User: How does a small helical binder cover a patch where greasy side chains sit right beside charged ones? That is the problem at this site on a phage-related protein from Alphaproteobacteria.

Target: MSPTDTPLEFVGSSKDDLSEFPVPVKVCIGFALRAAQKGKKHPDARPLKGFHGAGVVEIVSDFDGDTFRAVYTIKLKGMVYVLHAFQKKSKSGIQTPKTEIDLIKSRLKDAMALYEEAMEGSNEKASKHKEQRQRIRRPRPAKR

Starting minibinder, 64 residues: MLELLEKYFKELGKGKEFRDVVNSDYSNKEKSEILTKIVREVSKENKSLVPFFYLIEYIKEEFQ

Predicted starting complex, target first:
């Protein structure tokens, strides 16, 4: 039969970071990620500025005066990579801070390397891809 | 409010079931248990469980 969802992997600390968000925010982001896994574009997902054409989108969820964001890939066929989850503090301006952008760039590079490795051994290395998916999310404290 | 929960139950094709449970005479504990069971049944057909775990957490918060 049919698998229902494309696999999803969290890069770096993104899973732990997401887990700390308020529950309504986590649900909102979770359903946006599920839409991506089904090959659908969530209506509120927008291309991330500065990543034009790279297939990197963000979903924004507001809760109790705070804004939360999750950033993930949509162009690496057969896999969804969650690159970053962070709260944007109230500041003037709508731009994502440079430190968050730099982390997203670094993790996109990591995701692309993992994706290429998985595709090189795709049929014979599917078990390694799944094992690596579990390991990529090695939790560690966020370091800024 | 229950509006966000109803939205997600509708996305799962369970909007009527959600409404029937909410409008019932069940206690909050019973409503939470029934809605959680519905989510778990839907989740059995999915490889990723992330949104379903969060949805169950949200149900528990709403029906405390």
């Amino acid at each position: 039969m049919s698998p229902t969802d494309t696999p999803l992997e969290f890069v770096g600390s993104s899973k732990d970071d997401l887990s700390e968000f308020p529950v309504p925010v986590k649900v909102c982001i979770g359903f946006a990620l599920r839409a991506a896994q089904k090959g659908k574009k969530h209506p509120d997902a927008r291309p991330l500025k500065g990543f034009h054409g790279a297939g990197v989108v963000e979903i924004v969820s507001d809760f109790d005066g705070d804004t939360f964001r999750a950033v993930y890939t949509i162009k690496l066929k057969g896999m969804v990579y969650v690159l970053h989850a962070f709260q944007k503090k109230s500041k003037s301006g709508i731009q994502t801070p440079k430190t968050e952008i730099d982390l997203i760039k670094s993790r996109l590079k990591d995701a692309m390397a993992l994706y290429e490795e998985a595709m090189e051994g795709s049929n014979e290395k599917a078990s390694k891809h799944k094992e690596q998916r579990q390991r990529i999310r090695r939790p560690r404290p966020a370091k800024r | 409010m229950l509006e966000l929960l109803e939205k997600y139950f509708k996305e799962l094709g369970k909007g009527k079931e959600f409404r029937d449970v909410v409008n019932s005479d069940y206690s909050n504990k019973e409503k939470s248990e029934i809605l959680t069971k519905i989510v778990r049944e839907v989740s059995k057909e999915n490889k990723s469980l992330v949104p379903f775990f969060y949805l169950i957490e949200y149900i528990k918060e709403e029906f405390q």

Reply: It has to bury nonpolar surface while leaving each charge either water or a partner. The structures and binding outcomes here are all predictions, with no measurements behind them.

User: Binder L55, in helix 4, rests on target F31. In which direction does L55I push predicted binding?

Reply: Downward, and the candidate has no reliable pose. Isoleucine is just as greasy but branches nearer the backbone, which may suit the helix or the fit less well.

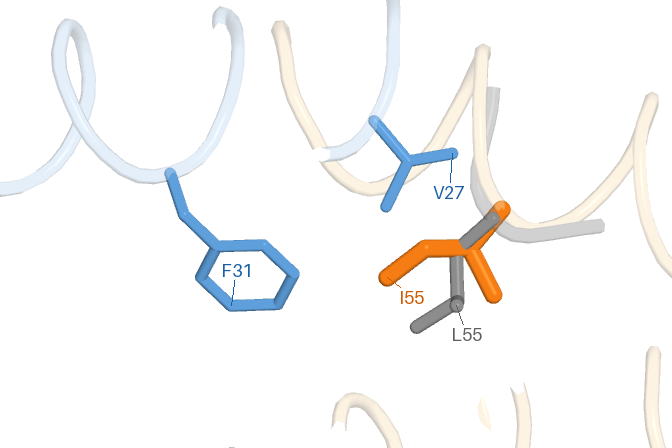
L55I beside target V27 and F31, with the old side chain gray, the new one orange and target residues blue. Each close-up shows one of several predicted models, with close polar atoms joined by dashes; the description keeps to bonds found in a majority of the models.

User: Does L55T, at that same contact with target F31, improve predicted binding?

Reply: No, it makes it worse, again without a dependable pose. Threonine shares isoleucine's early branch and is smaller and polar, so leucine's shape probably matters.

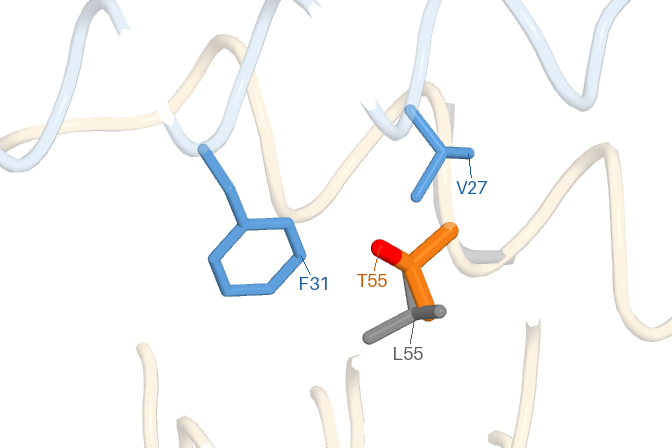
L55T beside target V27 and F31.

User: Binder E11 grazes target F31. In a binder loop, N46 grazes target D5 and R34, and S48 hydrogen-bonds to target Q37. How do E11D, N46T and S48N look together?

Reply: Poor; predicted binding deteriorates. The pose is too uncertain to show why, and no single mutation can be blamed.

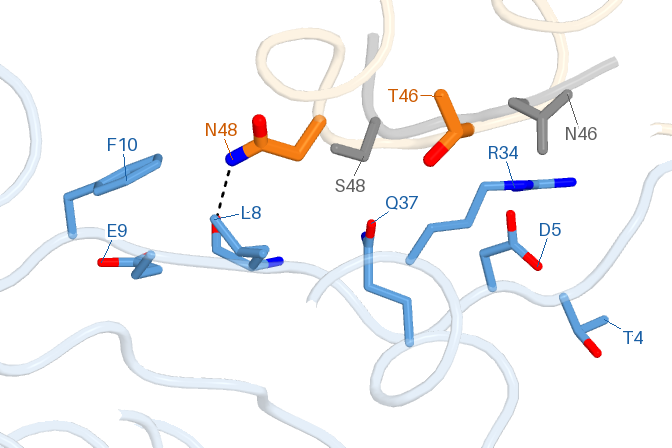
S48N and N46T, with target residues including D5, R34 and Q37.

User: Binder P51, in helix 4, lies against target G30, F31 and R34. True or false: relative to the running best, P51L would favor binding.

Reply: True, as modelled, and it is carried forward. L51 meets the same residues. Binder S48 gains contact with target R34 and binder L55 with target V27, while binder F52 leaves R34. Leucine probably fills the space over the target's glycine better, and may steady the helix.

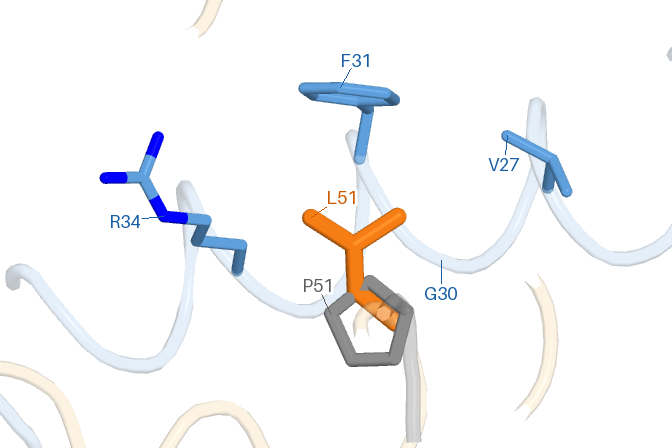
P51L among target V27, G30, F31 and R34.

User: Binder E11 now touches target F31. Binder Y54 sits on target L18, K26 and V27, and binder E57 touches target V23 and forms a salt bridge with K26. In which direction do E11Q, Y54F and E57I push predicted binding?

Reply: Sharply downward, with no trustworthy pose. Isoleucine cannot pair with the target lysine, a plausible cause, though this candidate does not isolate it.

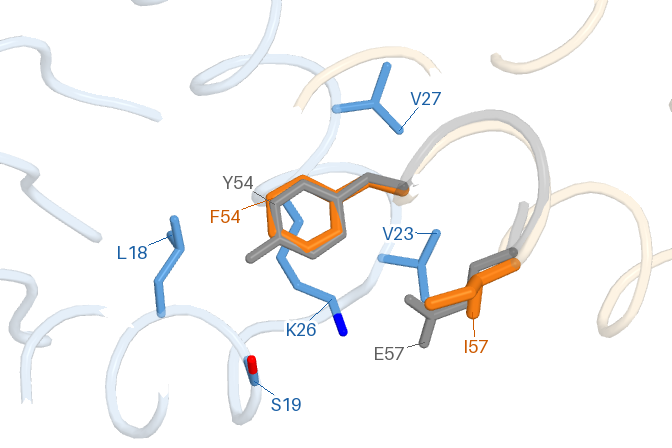
Y54F and E57I beside target L18, V23, K26 and V27.

User: Binder Y8, in helix 1, covers target V27 and F31. Does Y8L, with Y54F at the contact just described, improve predicted binding?

Reply: No, it worsens it, and the binder's placement is uncertain. Losing an aromatic ring and two hydroxyls may disturb the fit, but the cause is unresolved.

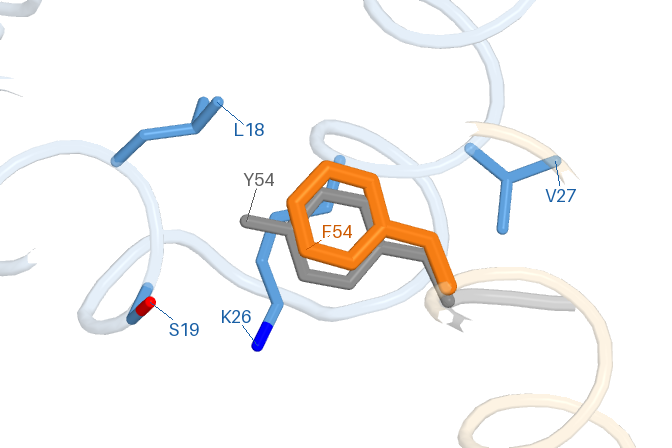
Y54F beside target L18, K26 and V27.

User: Binder N46 now hydrogen-bonds to target K38, binder L49 has no lasting target contact, and binder Y54 sits as before. How do N46D, L49N and Y54F look?

Reply: Promising: predicted binding improves, and all three join the running best. D46 forms salt bridges with target R34 and K38, despite the like charge of target D5 nearby. N49 still has no steady partner, and F54 keeps the tyrosine's contacts. The charge pairs are a likely explanation, though the mutations' shares cannot be separated.

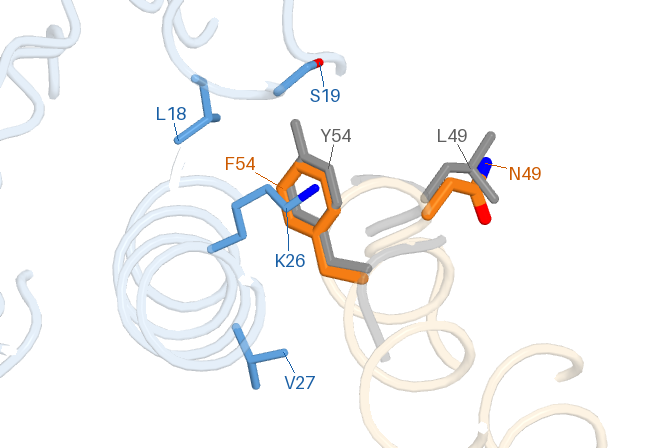
Y54F and L49N, with target L18, K26 and V27.

User: Binder L12 leans on target F31, binder E45 brushes target S2, and binder E61 touches target V23. True or false: L12V, E45I and E61R together would favor binding.

Reply: False; they are predicted to disfavor it. V12 only grazes target R34, I45 has no steady contact, and R61 touches target V23 and P24. Binder L4 and K7 gain contacts, but binder Y8 loses target V27, and binder K47 loses its packing and backbone hydrogen bond with target D5. The losses may outweigh the gains.

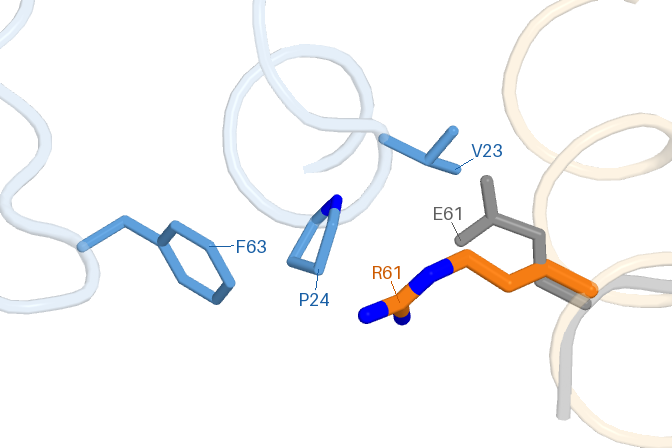
E61R beside target V23, P24 and F63.

User: Binder L4, in helix 1, just reaches target P24. In which direction does L4R push predicted binding?

Reply: Upward, so it is kept. R4 lies against target F63. Arginine's length and flat, charged tip probably let it reach an aromatic ring while staying partly in water.

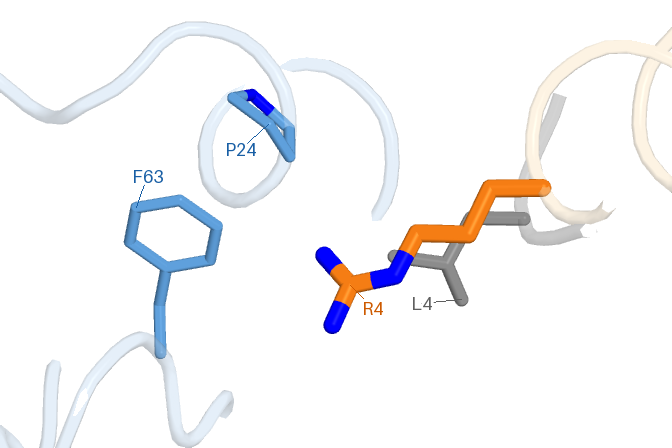
L4R beside target P24 and F63.

User: Binder E45, in helix 3, only brushes target S2. Does E45M improve predicted binding?

Reply: No, it makes it worse. M45 finds no steady partner, so contacts explain little. An exposed position may simply prefer a charged side chain to a greasy one.

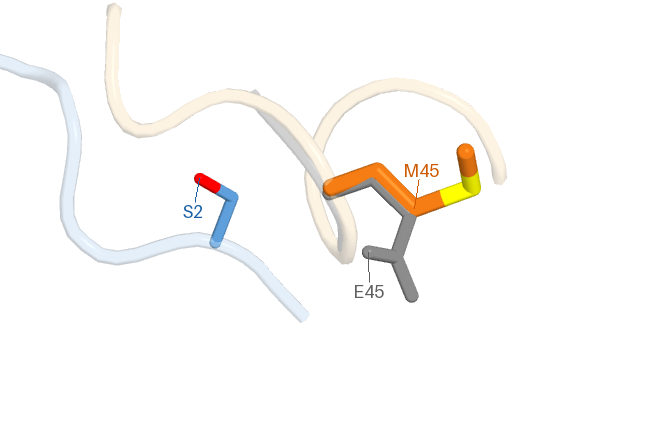
E45M with target S2.

User: Binder E57, in helix 4, touches target V23 and pairs with target K26. How does E57L look by itself?

Reply: Very poor; predicted binding deteriorates greatly. L57 hardly reaches V23, and the salt bridge is gone. Binder V50 gains target L8, but binder K47 loses its hydrogen bond to target D5. Leucine apparently cannot make up for the missing charge pair.

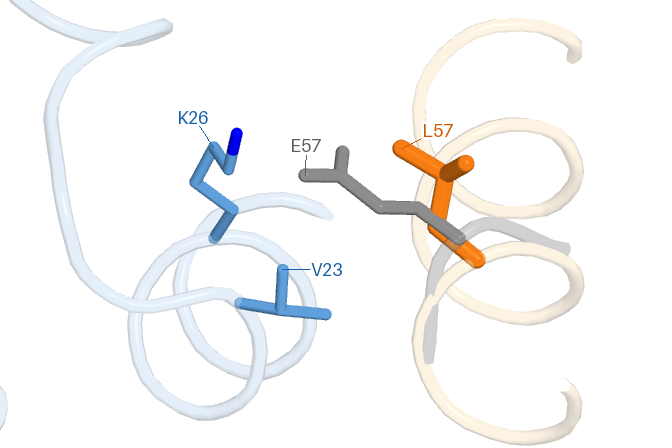
E57L beside target V23 and K26.

User: Binder E11 rests on target F31, and binder V50, in helix 4, on target F10. True or false: E11D with V50I would favor binding.

Reply: False; the pair is expected to disfavor it. I50 adds target L8, but D11 only skims target F31 and R34, and binder L51 loses a contact with target V27. Aspartate may be too short, or isoleucine may nudge the helix away.

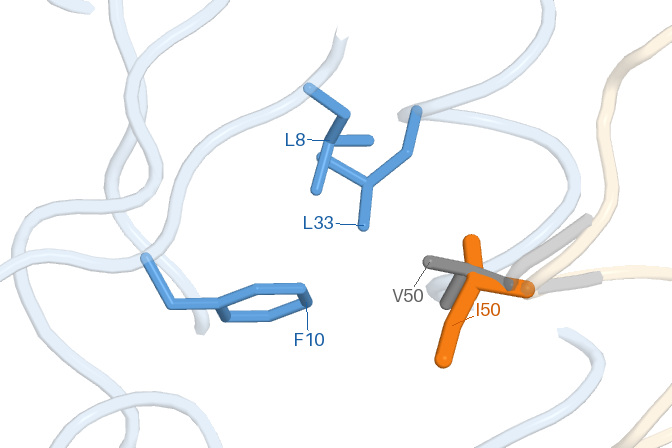
V50I beside target L8, F10 and L33.

User: In helix 1, binder Y8 covers target V27 and F31, and binder L12 also touches F31. In which direction do Y8L and L12Y push predicted binding?

Reply: Upward, and both enter the running best. The pose shifts: binder L8 keeps F31, and Y12 hydrogen-bonds to target R34. Binder M1 reaches V27, and binder R4 and L5 reach F31, while binder E11 leaves F31 and binder K47 leaves target D5. Moving the bulky ring one turn along may reseat the helix. Y8L fares worse in its earlier pairing with Y54F, so context seems to matter.

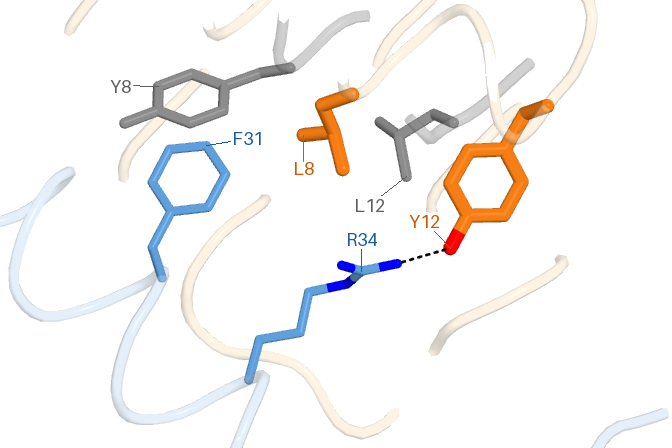
Y8L and L12Y beside target F31 and R34, with the old binder laid onto the new pose.

User: Binder L5 now sits on target F31, and binder E61, in helix 4, on target V23. Does L5I with E61Q improve predicted binding?

Reply: Yes, and both are carried forward. I5 only grazes F31, Q61 keeps V23, and binder K47 regains its backbone hydrogen bond to target D5. A neutral amide may sit more easily against valine than a charge does, but neither mutation is tested alone.

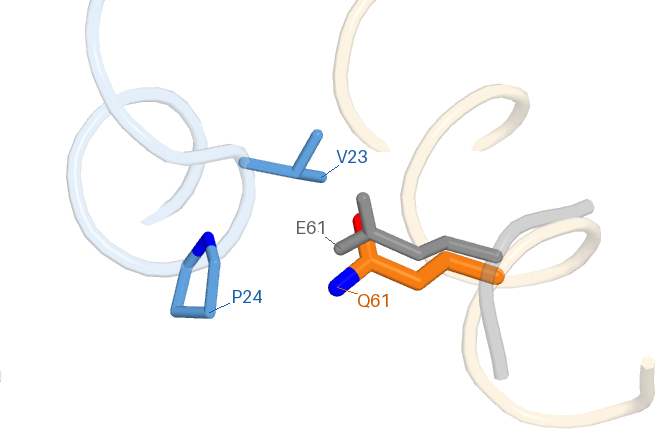
E61Q beside target V23 and P24.

User: Binder L8 now touches target F31 and R34, and binder S48 also touches R34. How does L8A with S48K look?

Reply: Very poor; predicted binding falls steeply, and no reliable pose emerges. Alanine may leave a gap over F31, and lysine may be repelled by target R34 and K38.

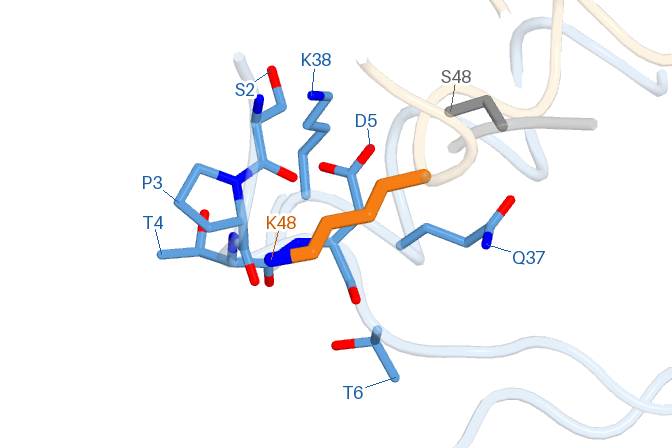
S48K near target D5, Q37 and K38, with the candidate laid onto the earlier design's pose.

User: Binder E57 still meets target V23 and K26. True or false: relative to the running best, E57R would favor binding.

Reply: False; it is predicted to disfavor binding strongly, leaving no credible pose. Reversing the charge probably turns attraction to K26 into repulsion.

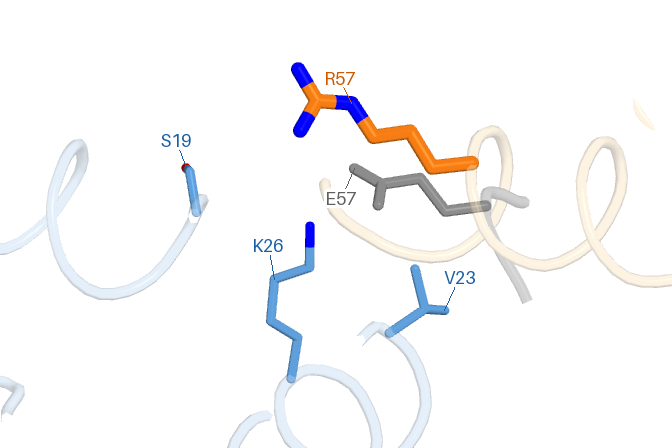
E57R beside target S19, V23 and K26.

User: With binder L8 on target F31 and R34, and binder E57 on target V23 and K26, in which direction do L8E and E57L push predicted binding?

Reply: Far downward. E8 forms a salt bridge with R34 but gives up F31, and L57 keeps only V23. Binder E11 pairs with target K38 in place of binder D46, and the binder's loop trades a backbone hydrogen bond to target D5 for one to target Q37. The new polar contacts apparently cannot repay the losses, and E57L is already very costly alone in an earlier candidate.

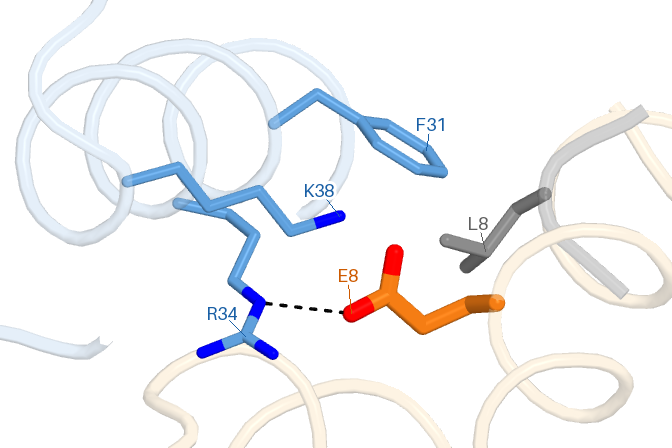
L8E beside target F31, R34 and K38.

User: Which design is best overall?

Reply: The one carrying L4R, L5I, Y8L, L12Y, N46D, L49N, P51L, Y54F and E61Q. It is predicted to bind far better than the start, with a confidently modelled interface.

Its sequence: MLERIEKLFKEYGKGKEFRDVVNSDYSNKEKSEILTKIVREVSKEDKSNVLFFFLIEYIKQEFQ

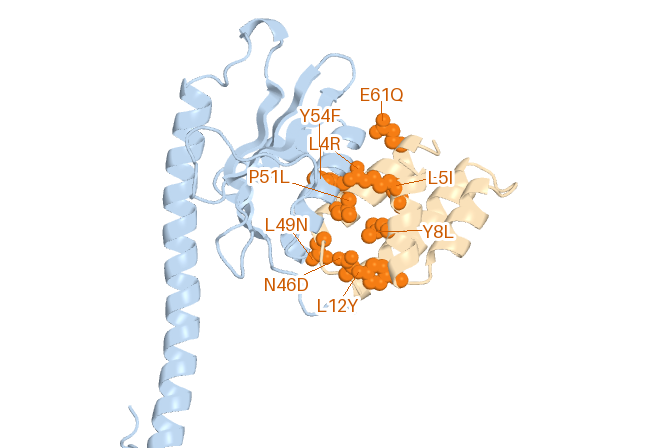
The whole final complex, target pale blue and binder pale orange, with side chains that differ from the start as orange spheres.

User: What does this target want from a binder?

Reply: The predictions favor a nonpolar core with acidic partners for the basic residues around it. Binder helix 4 supplies most of that core: V50 on target F10, L51 over target G30, F31 and R34, F54 on target L18, K26 and V27, L55 on target V27, and Y58 and Q61 on target V23. Leucine is preferred to proline at 51, and to isoleucine or threonine at 55.

In binder helix 1, the favored arrangement has leucine at 8 against target F31 and R34, tyrosine at 12 hydrogen-bonding to R34, and arginine at 4, which ends up against F31 and hydrogen-bonded to target H42.

Among the charges, the clearest preference is glutamate at binder 57, facing target K26: every candidate that replaces it is predicted to bind far worse. Binder D46 pairs with target R34 and K38, and binder E11 with R34.

The predictions argue against greasy or positive side chains at binder 57 and greasy ones at 45. Less certainly, since these mutations come only in combinations, they also disfavor a tiny or acidic residue at binder 8, aspartate at 11, and asparagine or lysine at 48.